# Shaping a minibinder for motility protein B

The starting design is an 85-residue minibinder that lays a helix and a strand against the OmpA-like domain of Bacillus subtilis motility protein B.

Target: SEGLLITIKDSIFFDSGKATIRKEDVPLAKEISNLLVINPPRNIIISGHTDNMPIKNSEFQSNWHLSVMRAVNFMGLLIENPKLDAKVFSAKGYGEYKPVASNKTAEGRSKNRRVEVLILPRG

Starting design: DEELKNEVELLEQVAEQLAKIVKRRADKKTAKEFEKELEKPKEKYGKGSGEEGLKNMLAMIEAQINIANRFLNGLGGDITIKLIN

Co-folded model of the target and the binder:
């Protein structure tokens, strides 16, 4: 296999157009960090994804910027777990360019608005 | 097969932690139902040894993760976990 994929809808952690994880949702992020405590350790990639709707605020210049910052902020929270080693983590954003469902429907756009955590194979 | 053994070890560890998340978020009734549902894949997947045994164990654990995904989704957590190829 190419790894274990954890897919998390953005709405669990983020308000529309925001990259800050809501304070009340931080405990869930900490619970998710325990999924990543694996022996022996595995390399982990955090990636951000959006739907194709343009950003309508001044905080982020593009869906690329939003997706990258969401991934970085989520990763920052996960690595607060003392059982995790920050050295195995990387974060990236794909903007709208890696959809998993049609952007033509509300349901498809909801599936595209996500953070993915990929736990890579050993070696 | 060492690669298959590594996949089983990964999925076992993740499934254990995922089950804890579901139980912590569920009320007593839902947690009992969840534990009952987790037993079903054990009955469906036969046992074996060597590579066949590892494949059966992997299939069992994947089924358990799918059960946990359904329960967590029902509790308002839209989190999906799957092995990708």
């Amino acid at each position: 296999s190419e790894g274990l994929l954890i897919t998390i809808k953005d709405s669990i952690f983020f308000d529309s157009g925001k990259a800050t994880i809501r304070k009340e949702d931080v405990p869930l992020a900490k619970e998710i960090s325990n999924l990543l405590v694996i022996n022996p350790p595995r390399n982990i990639i955090i990636s951000g994804h959006t739907d194709n709707m343009p950003i309508k605020n001044s905080e982020f210049q593009s869906n690329w910027h939003l997706s990258v910052m969401r991934a970085v902020n989520f990763m920052g929270l996960l690595i607060e777990n003392p059982k995790l080693d920050a050295k195995v983590f990387s974060a990236k954003g794909y903007g709208e360019y890696k959809p998993v469902a049609s952007n033509k429907t509300a349901e498809g756009r909801s599936k595209n608005r996500r953070v993915e955590v990929l736990i890579l194979p050993r070696g | 097969d060492e690669e298959l053994k590594n996949e089983v070890e990964l999925l076992e560890q993740v499934a254990e932690q995922l089950a804890k998340i579901v139980k912590r978020r569920a009320d007593k009734k839902t947690a009992k139902e969840f534990e009952k549902e987790l037993e079903k894949p054990k009955e469906k997947y036969g046992k074996g040894s060597g590579e066949e045994g590892l494949k059966n164990m992997l299939a069992m654990i994947e089924a358990q993760i799918n059960i946990a995904n359904r329960f967590l989704n029902g509790l308002g957590g839209d989190i999906t976990i799957k092995l990708i190829n």

The binder's first helix runs across the target's Leu4, Leu35 and Ile38. Its C-terminal strand and the preceding loop pair, backbone to backbone, with the target from Glu2 to Lys9.

All structures and binding changes here come from computation, not experiment. Each variant is built on, and compared with, the best design so far, called the parent sequence.

## 1. What does E7D do in the first helix?

It ranks slightly better and becomes the parent sequence. The shorter aspartate keeps glutamate's charge and its hydrogen bonds to target Ser1, so the contacts leave the small gain unexplained.

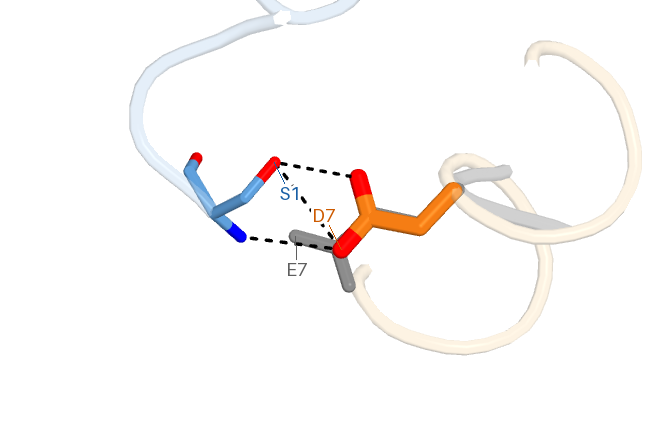
E7D beside target Ser1, with the old side chain gray, the new one orange and target residues blue. The close-ups each come from a single predicted structure, whose polar contacts are dashed; some don't hold up in repeat predictions, and the text doesn't count them.

## 2. How does the strand take L83W?

Predicted binding is weaker. Tryptophan keeps leucine's contacts with target Ser1 and Leu4 and adds Gly3, but the binder's helix loses polar links to target Arg122. The bulky ring may unsettle its surroundings.

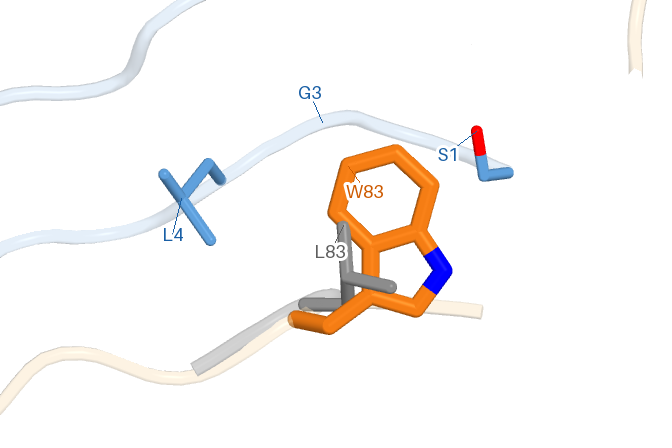
L83W with target Ser1, Gly3 and Leu4.

## 3. What follows from L10Q, V14M and L83R?

The variant ranks far worse. In the helix, Gln10 hydrogen-bonds to target Arg42 but loses Ile119, while Met14 stays against target Leu4. On the strand, Arg83 forms a salt bridge with target Glu2. Placing polar glutamine in a hydrophobic patch is one plausible cost.

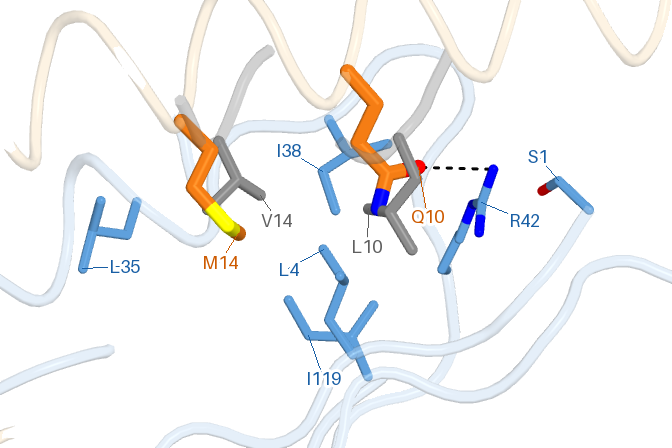
L10Q and V14M among target Leu4, Ile38, Arg42 and Ile119.

## 4. Where do R25Q, I79V and I84L leave the design?

It ranks about the same, and the parent sequence stays. Helix residue Gln25 gives up arginine's salt bridge to target Glu31. On the strand, Val79 keeps target Ile8 but loses Ile32, while Leu84 reaches target Leu118. These changes may be minor or may cancel.

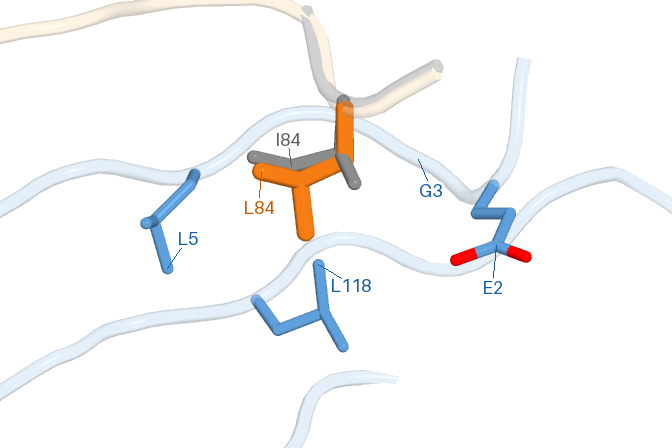
I84L with target Glu2, Gly3, Leu5 and Leu118.

## 5. What is the effect of K82W?

This strand swap underperforms in silico. Tryptophan preserves the backbone pairing with target Leu5 and also leans on that residue, while binder Asp78 loses target Ile12. Extra hydrophobic contact does not guarantee a gain.

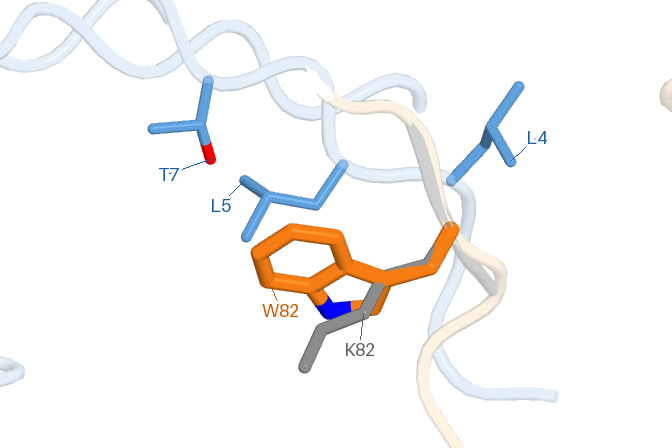
K82W near target Leu4, Leu5 and Thr7.

## 6. How do Q17N, I84Y and N85K fare?

Predicted binding is far weaker. Helix residue Asn17 and terminal Lys85 add hydrogen bonds to the target backbone. Tyr84 reaches target Ile119 and Pro121 but loses Leu5 and the backbone pairing with Glu2, suggesting that the ring pulls the strand's end out of place.

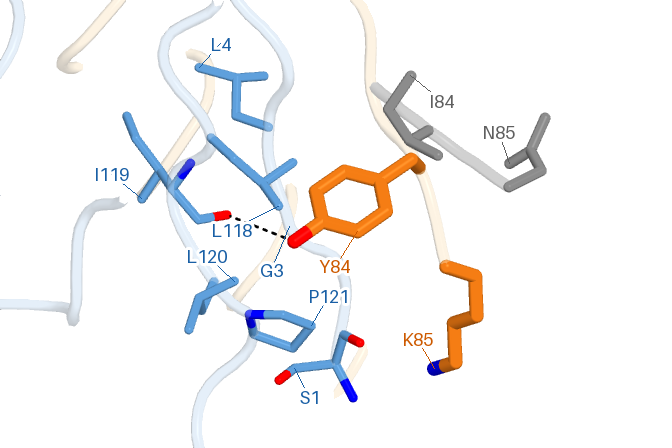
I84Y and N85K with target Ser1, Gly3, Leu118, Ile119 and Pro121.

## 7. What happens with E3Q, I81K and K82V?

Together they rank far worse. Gln3 loses the helix's hydrogen bond to target Ser1, and Lys81 abandons isoleucine's packing against target Leu4 and Ile6. Target Thr7 and Leu5 now pair with binder positions 81 and 83. The strand appears to slip, perhaps to avoid burying a charge.

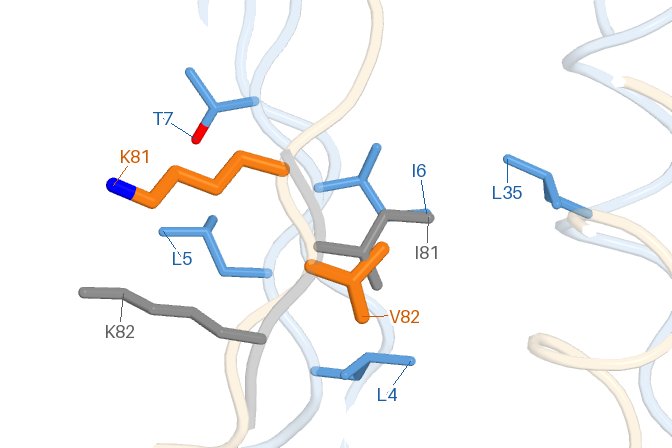
I81K and K82V along target Leu4, Leu5, Ile6 and Thr7.

## 8. What does I84L do alone?

Predicted binding is essentially unchanged, so the parent sequence stands. Leucine retains the strand's pairing with target Glu2 and Gly3 and adds packing against Gly3 and Leu118. Either aliphatic shape seems to fit.

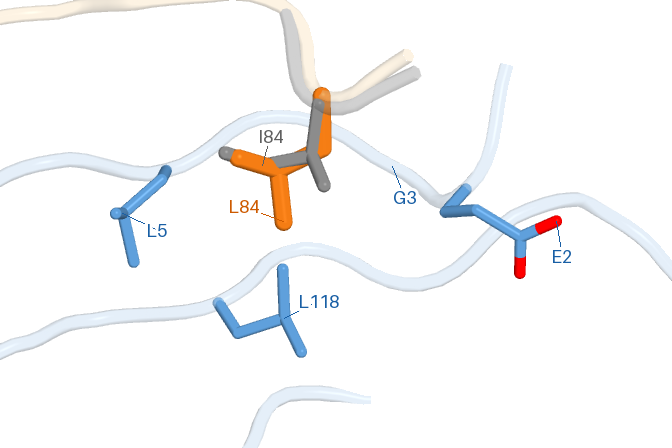
I84L against target Glu2, Gly3, Leu5 and Leu118.

## 9. How do D7T, I79F and I84L combine?

They underperform by a wide margin in silico. Thr7 loses the helix's hydrogen bonds to target Ser1, Phe79 puts more bulk against target Ile8 and Ile32, and Leu84 no longer pairs with target Glu2. Since I84L alone is neutral, the other swaps or the combination are likelier causes.

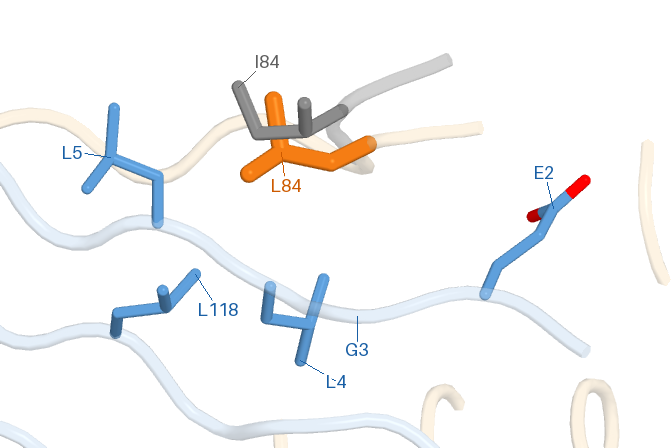
I84L near target Glu2, Gly3, Leu4 and Leu5.

## 10. What comes of L10W, I21K and K82I?

The result ranks far worse, and the binder shifts on the target. Trp10 occupies leucine's patch, Lys21 loses the helix's hold on target Glu31 and Leu35, and Ile82 adds contact with target Leu5. Crowding at position 10 and lost hydrophobic packing at 21 could both contribute.

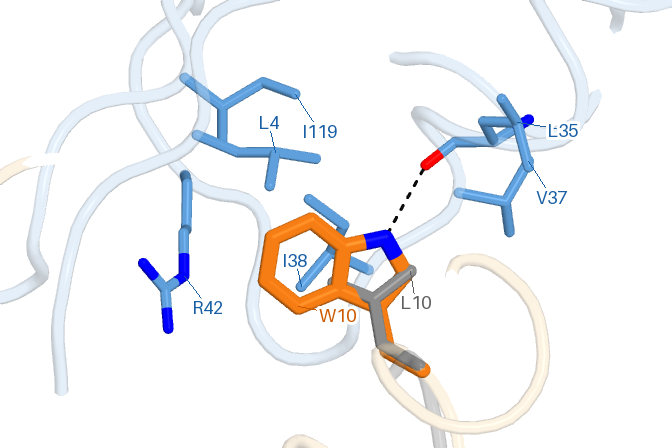
L10W, with the old binder overlaid on the new pose, near target Leu4, Leu35, Ile38 and Ile119.

## 11. Where do V14M, D78Y and I81L rank?

They rank far worse than the parent sequence. Met14 extends beyond target Leu4 to Leu35 and Ile38, loop residue Tyr78 loses target Ile12 and a salt bridge to Lys9, and Leu81 keeps isoleucine's partners. Binder Asn6 lets go of target Arg42 and Arg122, possibly because methionine nudges the helix.

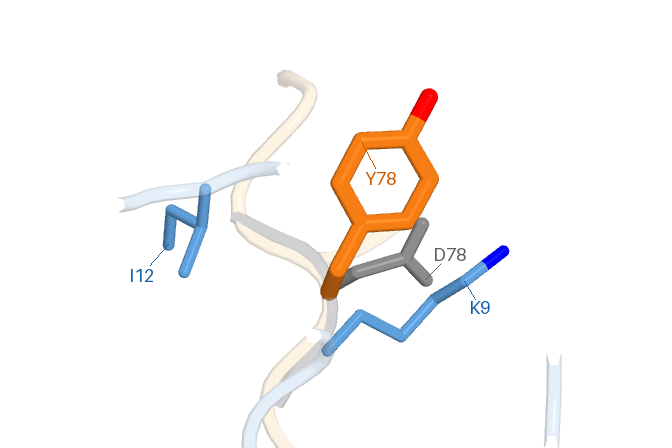
D78Y beside target Lys9 and Ile12.

## 12. What do Q13H, V14L and T80S change?

Predicted binding becomes much weaker. His13 hydrogen-bonds to the target backbone at Asn34, Leu35 and Val37 instead of Asn39. Leu14 adds target Leu35, and Ser80 keeps the strand's pairing with target Thr7. Binder Asn6 again loses its partners, hinting at a displaced helix.

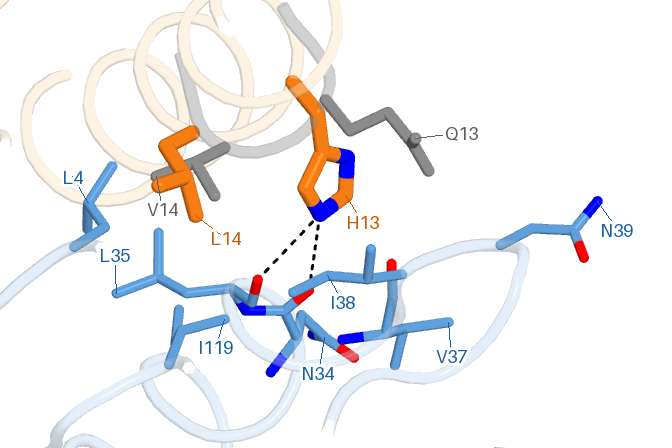
Q13H and V14L with target Leu4, Asn34, Leu35, Val37 and Asn39.

## 13. How do L11V, L83F and I84L compare?

This variant outperforms the parent sequence in silico and replaces it. Val11 keeps the helix against target Leu4. On the strand, Phe83 trades target Leu4 for Gly3, and Leu84 preserves the backbone pairing. Binder Glu9 gains a salt bridge to target Arg42. With I84L neutral alone, the gain probably involves L11V, L83F or both.

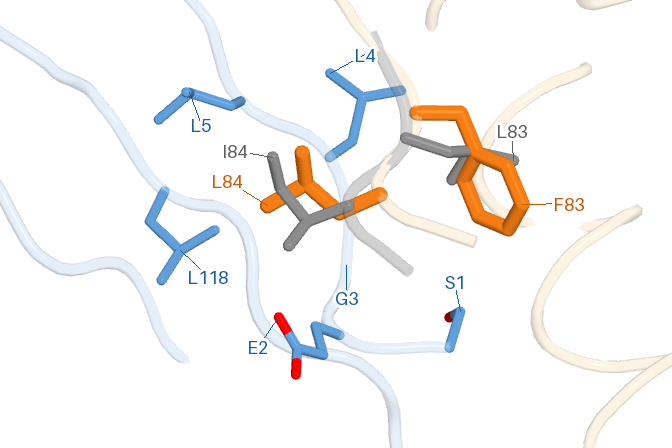
I84L and L83F with target Ser1, Glu2, Gly3, Leu4 and Leu5.

## 14. What results from V14F, K82W and L84N?

Predicted binding is far weaker. Phe14 reaches target Ile6, Leu35 and Ile119 but leaves Ile38, while Trp82 lies over target Leu5 and Thr7. Polar Asn84 loses target Leu5 and the backbone pairing with Glu2. K82W has already underperformed alone, though any of these swaps could contribute.

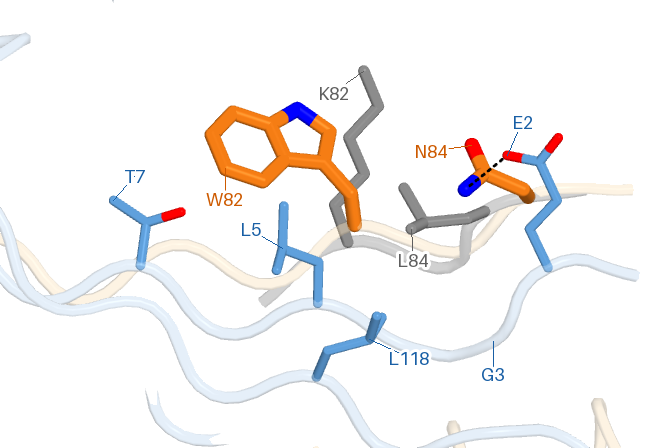
L84N and K82W beside target Glu2, Gly3, Leu5 and Thr7.

## 15. How does the design respond to G77I, I79V and N85Q?

It ranks better, and all three swaps enter the parent sequence. Loop residues Ile77 and Gln85 only graze the target, while strand residue Val79 keeps target Ile8 but sheds Ile12, Leu28 and Ile32. Binder Leu18 and Arg25 gain contact with target Leu35 and Leu28, respectively. The helix may settle more comfortably, but no single swap can take the credit.

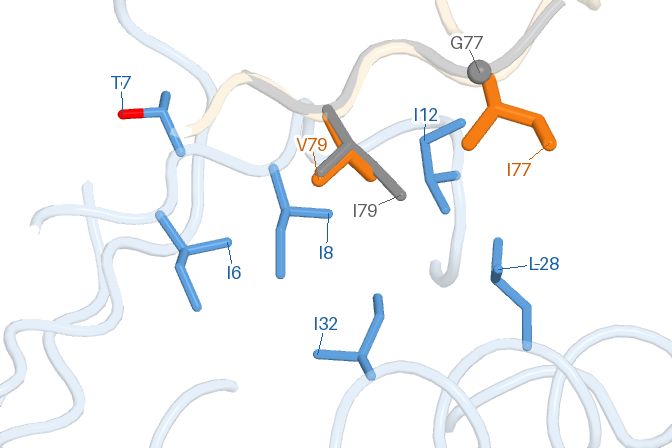
I79V and G77I near target Ile8, Ile12, Leu28 and Ile32.

## 16. What does D78Y do by itself?

The ranking hardly moves, and the swap is not kept. Tyrosine maintains the loop's backbone bond to target Lys9 and its packing against Lys9 and Ile12. A negative charge therefore seems dispensable here.

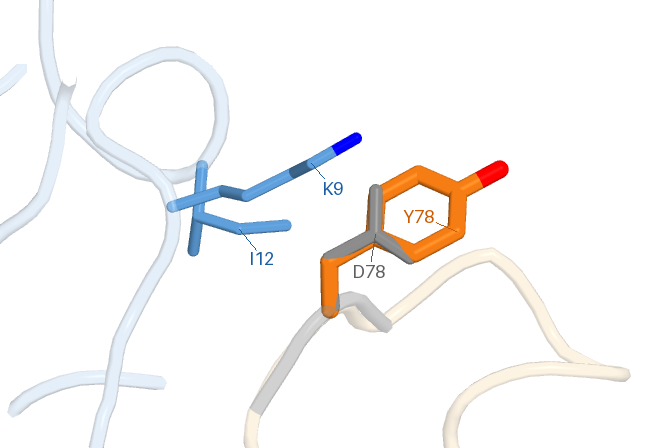
D78Y with target Lys9 and Ile12.

## 17. How do I21L, R24K and E43K perform?

They roughly match the parent sequence in silico, so it stays. Leu21 keeps target Glu31 but loses Leu35, while Lys24 forms a salt bridge with that glutamate, perhaps compensating. Position 43, in the second helix, makes no lasting target contact either way.

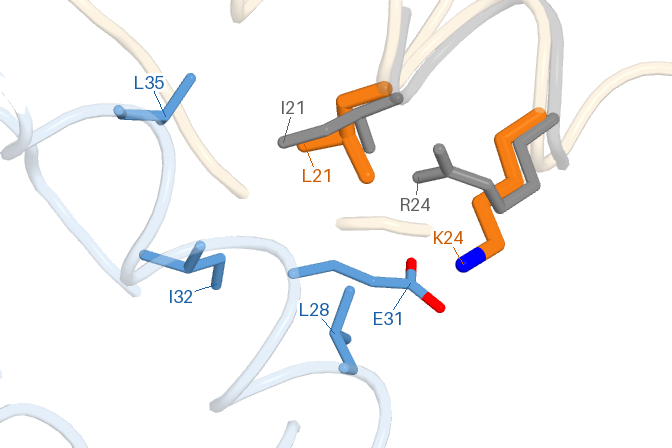
I21L and R24K facing target Leu28, Glu31, Ile32 and Leu35.

## 18. What about Q17N, R25Y and G74S?

Predicted binding is about the same, and none is carried forward. Asn17 adds hydrogen bonds to the target backbone at Asn34 and Val37. Tyr25 rests against target Leu28 and Glu31 without arginine's salt bridge, which again appears optional. Ser74, in the third helix, stays off the interface.

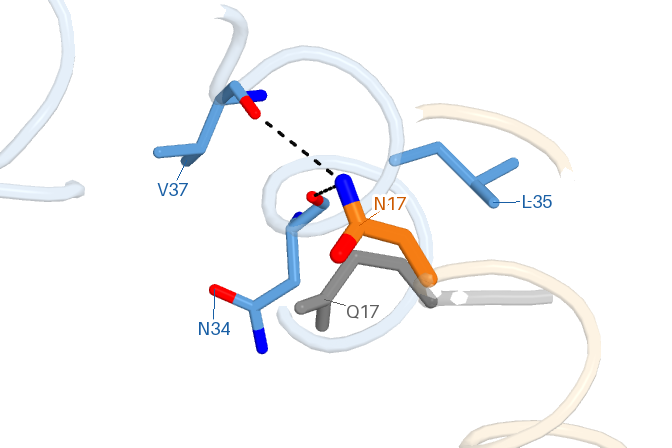
Q17N beside target Asn34, Leu35 and Val37.

## What does this target want from a binder?

The best design is variant 15, which ranks far better than the start and has a confidently predicted interface. It carries E7D, L11V, G77I, I79V, L83F, I84L and N85Q.

Final design: DEELKNDVELVEQVAEQLAKIVKRRADKKTAKEFEKELEKPKEKYGKGSGEEGLKNMLAMIEAQINIANRFLNGLGIDVTIKFLQ

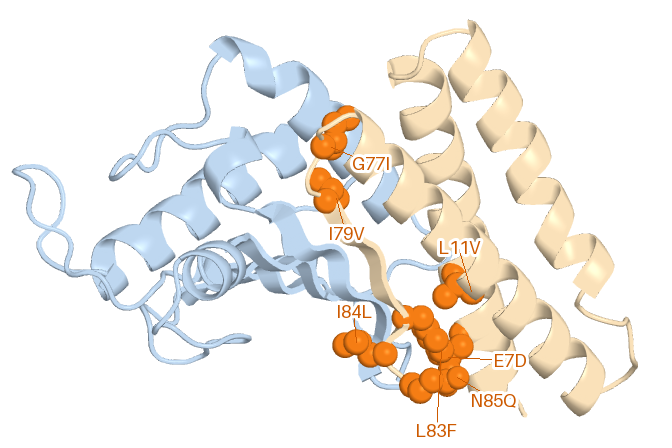
The final complex, with the target pale blue, the binder pale orange and side chains that differ from the start as orange spheres.

The predictions favor backbone pairing with the target through binder positions 78, 80, 82 and 84. Aliphatic side chains suit this strand: valine or isoleucine at 79, isoleucine at 81, and leucine or isoleucine at 84. Phenylalanine fits at 83, but tryptophan there or in place of Lys82 ranks worse.

On the helix, they favor compact hydrophobic residues, Leu10, Val11 and Val14, over the target patch around Leu4 and Ile38. Polar binder residues border that patch: Asp7 meets target Ser1, Gln13 meets target Asn39, and Asn6 and Glu9 engage the target's Arg42 and Arg122. Binder positions 17, 24, 25 and 78 tolerate other side chains.

The predictions argue against enlarging binder Val14, placing polar or very bulky residues at 10 or 84, or putting a charge at 81. These warnings are less certain, because each rests on variants with several swaps.